# Nanobody mutations against a thiamine phosphate synthase/TenI domain-containing protein

Target, a thiamine phosphate synthase/TenI domain-containing protein from Verrucomicrobiota: MSSTLRIAVISSPNFQKGEPKMVTELLENGLDKFHLRKPDHSVARTAEFLDAIPRRMLKKIIIHRTPELLKDYPVGGYHHTARESLKPFRRSRSRSLHKLKELANVEPELSYVFFGPVYHSISKVGHKPKVPLADIRKSLAKLSKNPNRPMVYALGGIRRNKIGYLMDTGFDGVALLGSIWGKPNPVHAFKEFARTFDSHASRLKGGF

Starting nanobody (each chain numbered sequentially): EVQLVESGGGLVQAGGSLRLSCVASGIIISNNQIAWYRQPPGNERDWVATIYDDLTDYADSVKGRFTVSRDNAKNTLYLQMNSLEPEDTATYYCWDKYNNIWGQGTLVTVSS

Computed backbone of the complex, before any changes:
Amino acid sequence: MSSTLRIAVISSPNFQKGEPKMVTELLENGLDKFHLRKPDHSVARTAEFLDAIPRRMLKKIIIHRTPELLKDYPVGGYHHTARESLKPFRRSRSRSLHKLKELANVEPELSYVFFGPVYHSISKVGHKPKVPLADIRKSLAKLSKNPNRPMVYALGGIRRNKIGYLMDTGFDGVALLGSIWGKPNPVHAFKEFARTFDSHASRLKGGF
Amino acid sequence: EVQLVESGGGLVQAGGSLRLSCVASGIIISNNQIAWYRQPPGNERDWVATIYDDLTDYADSVKGRFTVSRDNAKNTLYLQMNSLEPEDTATYYCWDKYNNIWGQGTLVTVSS
């Protein structure tokens, strides 16, 4: 899988000045899936954001929590919460999972899933991962025997120095928020993550 | 833009063979989970075969008769169908799971 397909970027929870331009730049630099999640904002405000994205790029936007917009915008997918019933949709369908039972019972119709939090979240003091990485490894090893499985992206506290270990654990990719938006140059941060996947993949393919 | 184009369908006698092709653009087929599905007349789409990395899997009804493969240089997925039965009559689709994109389909008719 291309190194840029191993990275999903999730929006900050609040709208920010210049955000549509920065998201457009991420997409122009190879980001394939941008997850637009604004949980405390109106559908109308979310629609304004989508109006500011070049129309050709909307197929790379995955919306959260605003299914009303699926009819009006040619977005690339819809992201479900762990409890939300799976909606029919003509493009990518994804879901956040938090428990090993959910991962073991993952819907085969899903394009990919986020699993987490894998590491401590800096933005939520006291919020800890509940599932040890060793148990995640066992579940992913079992799941990897099925070529029909959705891809599994690690979510929660992901930093660049964890990529090698997460790939060895069996994750297919990572979903990033703070590691992108907490940097002075989000595009540079994204490219550094992509390069890190490239470096790891080269070591594994016997090109030691 | 991701696009999948199936070809190679047609009319074939029971016991015959056919090879379907799925040409992909906008993705690298070796990087994606690509599957074959089929839709018998008046029925829902049924999974047929999947290839991902070095793994293949098949529906029980086609095991031993169908083989999925790919040619990375041509960015093409294949379905070799042998020992065809009238029950194999369907429109065959390839599917990119990551983007949830379907091809237009190619019709296979197996006469008794």

All structures and binding effects here were computed, and none were measured.

1. With K97G and Y98F in CDR3, predicted binding fell far below that of the starting design, the first template (the best design so far). Binder K97 had hydrogen-bonded to the target backbone at P108, L110 and N148, while Y98 had bonded to target D32. The candidate had no reliable pose. Losing the amine and hydroxyl probably removed polar anchors, though the two effects could not be separated.

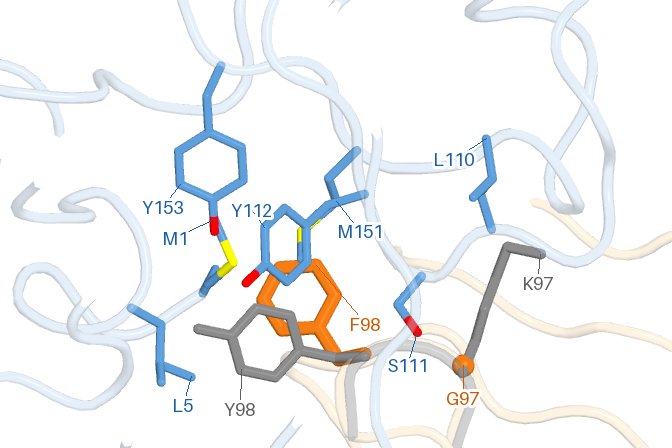
K97G and Y98F overlaid on the template pose near target L5, L110, S111 and M151, with old side chains gray, new ones orange and target residues blue. Only one of the repeated predictions is pictured each time, with dashes for its possible hydrogen bonds; some don't hold up in repeat predictions, and the text doesn't count them.

2. Checked in silico, N100D looked like a large downgrade. This CDR3 asparagine had hydrogen-bonded to the backbone of target F89 and R91. Aspartate cannot donate such bonds, which may explain why no convincing complex emerged.

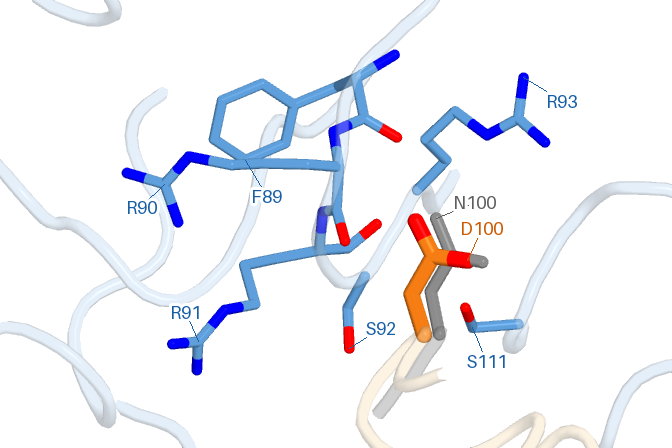
N100D overlaid on the template pose near target F89, R91 and R93.

3. Y52A and I101W together were expected to leave affinity about unchanged, and the template stayed. In CDR2, A52 kept the tyrosine's contact with target P147 but lost R149. In CDR3, I101 had rested against target R91, whereas W101 only grazed target K59. The pose shifted, and new contacts, including a hydrogen bond from binder D57 to target N148, may have offset the losses.

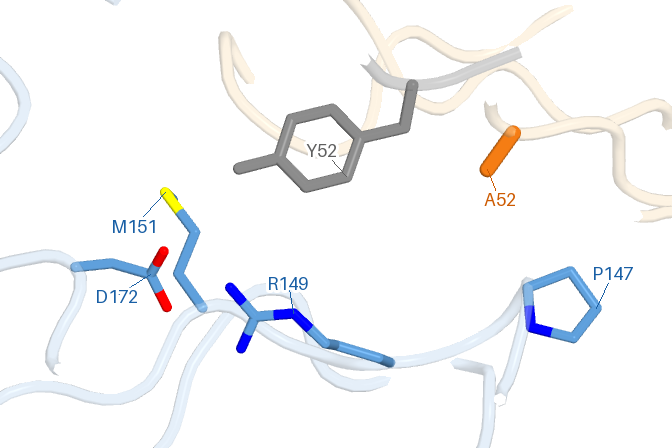
Y52A beside target P147, R149, M151 and D172.

4. The Y52L candidate was predicted to associate less readily than the template. The tyrosine had lain against target P147 and R149, and leucine gave no dependable pose. Since alanine had been tolerated alongside I101W, leucine's branched shape may have mattered more than the missing ring.

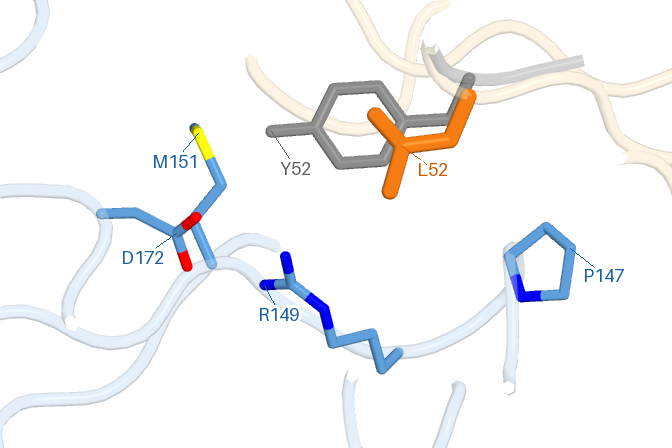
Y52L beside target P147, R149, M151 and D172.

5. In the presence of K97F and N99D, modelled binding was greatly diminished, with no settled pose. Phenylalanine could not replace the lysine's side-chain hydrogen bonds to the target backbone. Binder N99, which had bonded to target K33 and S92, also became negatively charged. Either mutation could have been responsible.

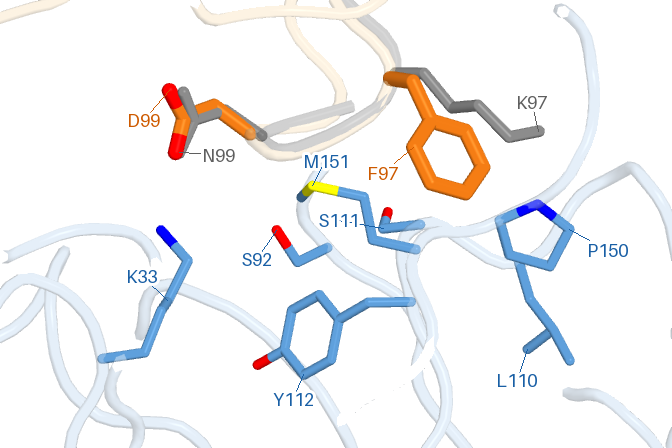
K97F and N99D overlaid on the template pose near target K33, S92, L110 and S111.

6. In silico, Y98I with N99Q looked like an upgrade, and this candidate became the template. Binder Y98 had nestled among target L5, K33, Y112 and M151. In a shifted pose, I98 touched M151 and formed a backbone hydrogen bond with target R93. Binder Q99 lay against target L5, replacing the asparagine's bonds to K33 and S92. The pair may have fitted this nonpolar patch better, but neither mutation was tested alone.

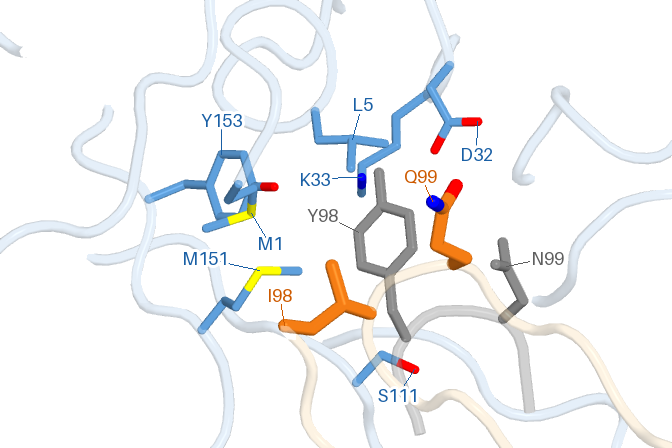
Y98I and N99Q among target L5, D32, K33 and M151.

7. Y52L, applied to the new template, was predicted to lower affinity sharply. Leucine still reached target P147 but not R149, and binder I98 lost its backbone bond to target R93. Alanine had also lost R149, so that contact alone did not explain the drop.

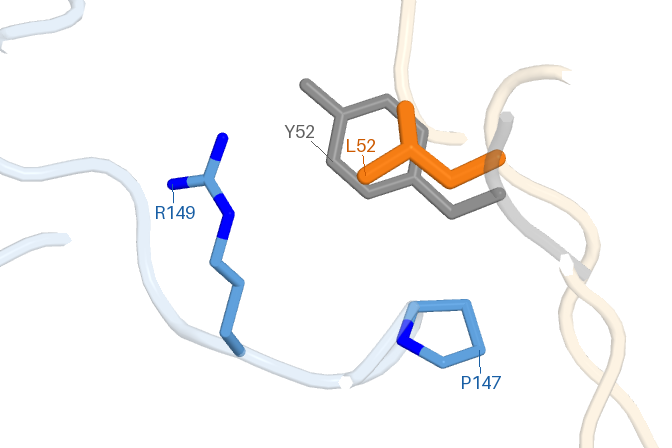
Y52L beside target P147 and R149.

8. The D57A candidate was computed to associate more readily and became the template. In CDR2, alanine kept the contact with target P147 and gave up the aspartate's hydrogen bond to target N148, which bonded to binder framework residue W47 instead. A small, neutral side chain may have spared the cost of burying a charge against this loop.

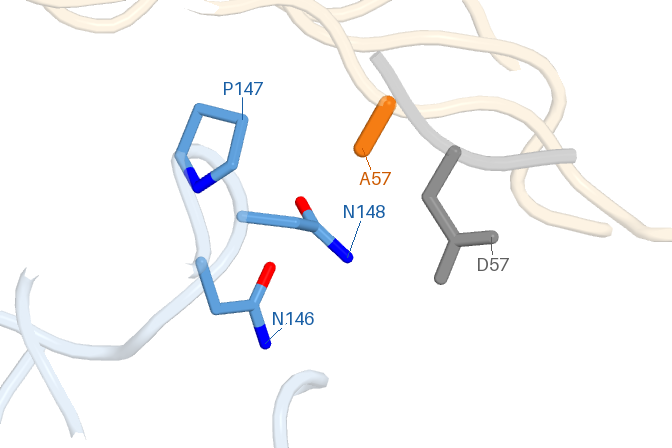
D57A beside target N146, P147 and N148.

9. With N100D on this template, predicted binding was diminished. The aspartate formed a salt bridge with target R93 but lost the asparagine's hydrogen bond to the backbone of target G76. Binder N31 and W47 also lost their bonds to target M1 and N148. These losses apparently outweighed the gains, which included a bond from binder Y52 to target R149.

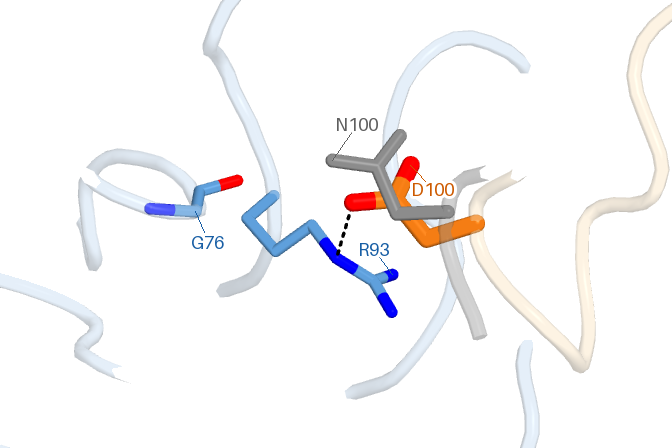
N100D beside target G76 and R93.

10. Checked in silico, W95K looked like an improvement and was carried into the template. The CDR3 tryptophan had only brushed target E109 and S111, and the lysine made no lasting contact, so contacts did not explain the gain. Longer-range attraction to the acidic E109 was one possibility.

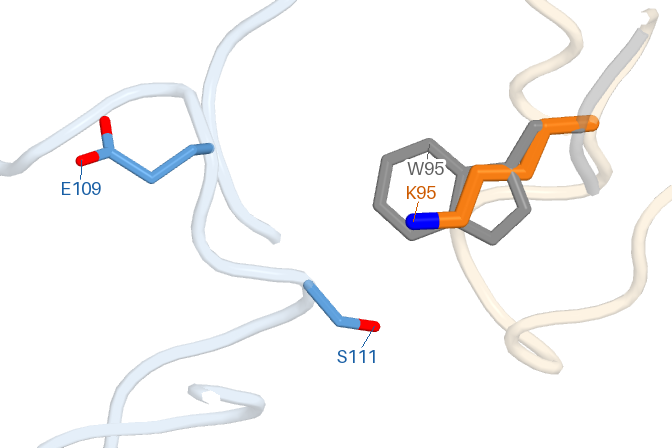
W95K near target E109 and S111.

11. Q33W was expected to reduce affinity substantially. The CDR1 glutamine had hydrogen-bonded to the backbone of target P147 and R149 and touched M151. Tryptophan yielded no credible pose, probably because its bulky ring could not reproduce the amide's bonds in that space.

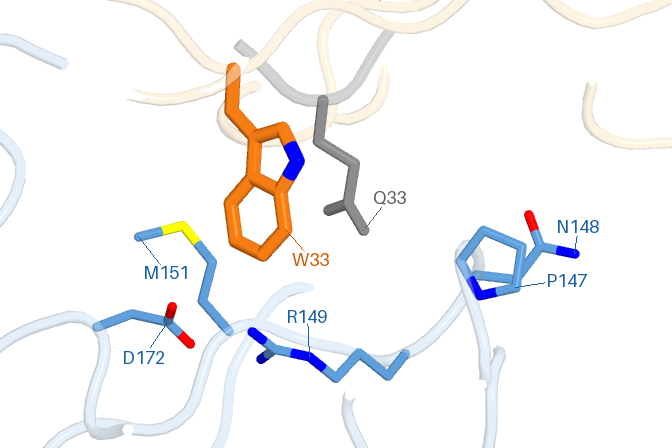
Q33W beside target P147, N148, R149 and M151.

12. The candidate with Y52V and K97A was predicted to associate far less readily, and its placement was uncertain. Binder Y52 had leaned on target P147 and M151, while the K97 side chain had bonded to target P108 and N148. Shortening both probably removed packing and polar anchoring together.

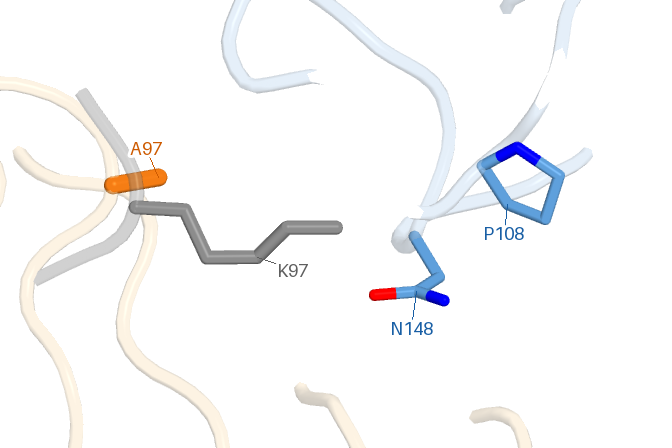
K97A overlaid on the template pose near target P108 and N148.

13. In the presence of N31I and N100T, modelled binding was much weaker. Binder N31, in CDR1, had shared a backbone hydrogen bond with target M1, and N100 had rested on target R93. The nanobody shifted, bringing I31 to target R6 and K205 and bonding T100 to the backbone of target K59. This arrangement was apparently a poor substitute, though neither mutation was isolated.

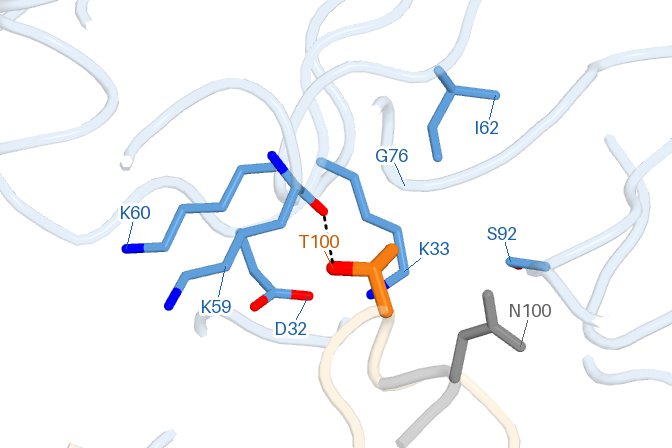
N100T among target K33, K59, G76 and S92.

14. In silico, L55P looked like a major downgrade and gave no well-defined pose. The CDR2 leucine had covered target K145 and P147. Proline's shorter reach and restricted backbone may have removed that packing or distorted the binder loop.

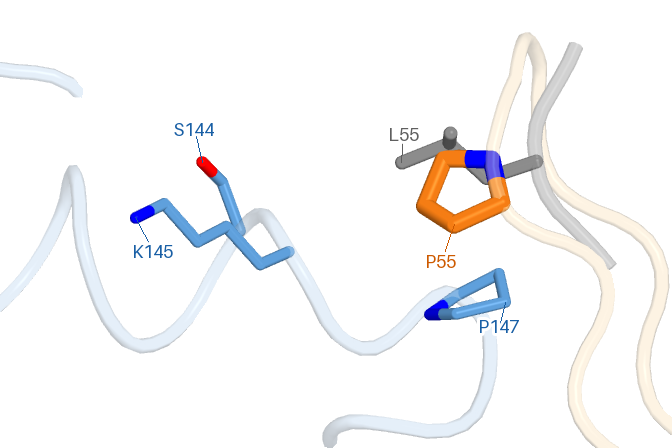
L55P overlaid on the template pose near target S144, K145 and P147.

15. A57L was predicted to lower affinity greatly. Alanine had sat against target P147, and with leucine the nanobody could not be placed reliably. Together with the gain from D57A, this suggested that the site had little room to spare.

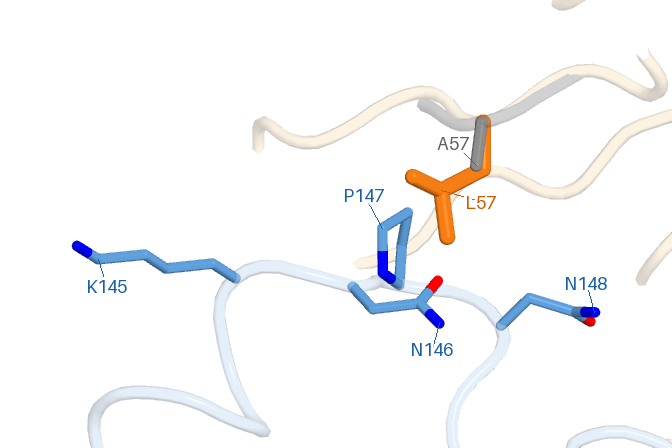
A57L overlaid on the template pose near target K145, N146, P147 and N148.

The best design carried D57A, W95K, Y98I and N99Q. It had a confidently modelled interface and was predicted to bind far better than the starting nanobody.

Final sequence: EVQLVESGGGLVQAGGSLRLSCVASGIIISNNQIAWYRQPPGNERDWVATIYDDLTAYADSVKGRFTVSRDNAKNTLYLQMNSLEPEDTATYYCKDKIQNIWGQGTLVTVSS

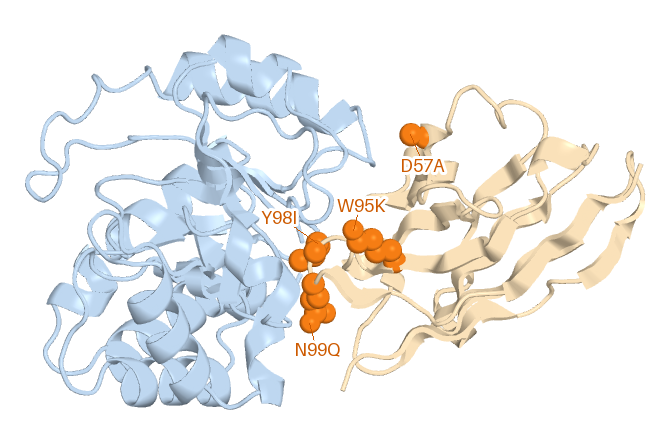
The whole final complex, with the target pale blue, the binder pale orange and side chains that differ from the start as orange spheres.

The predictions favored a binder that gripped the target's K145 to R149 stretch with both packing and hydrogen bonds. Binder Y52, L55 and a small A57 surrounded target P147, while binder Q33, W47, T50 and K97 supplied hydrogen bonds at and around target N148. In CDR3, they favored I98 paired with Q99 against the target's nonpolar M1, L5 and M151, a neutral N100 beside target R93, and lysine over tryptophan at binder position 95.

The binder changes they disfavored were extra bulk at 33 or 57, leucine at 52, proline at 55 and aspartate at 100, even when it formed a salt bridge. They also supported keeping K97: every candidate without it fared far worse, although each carried a second mutation.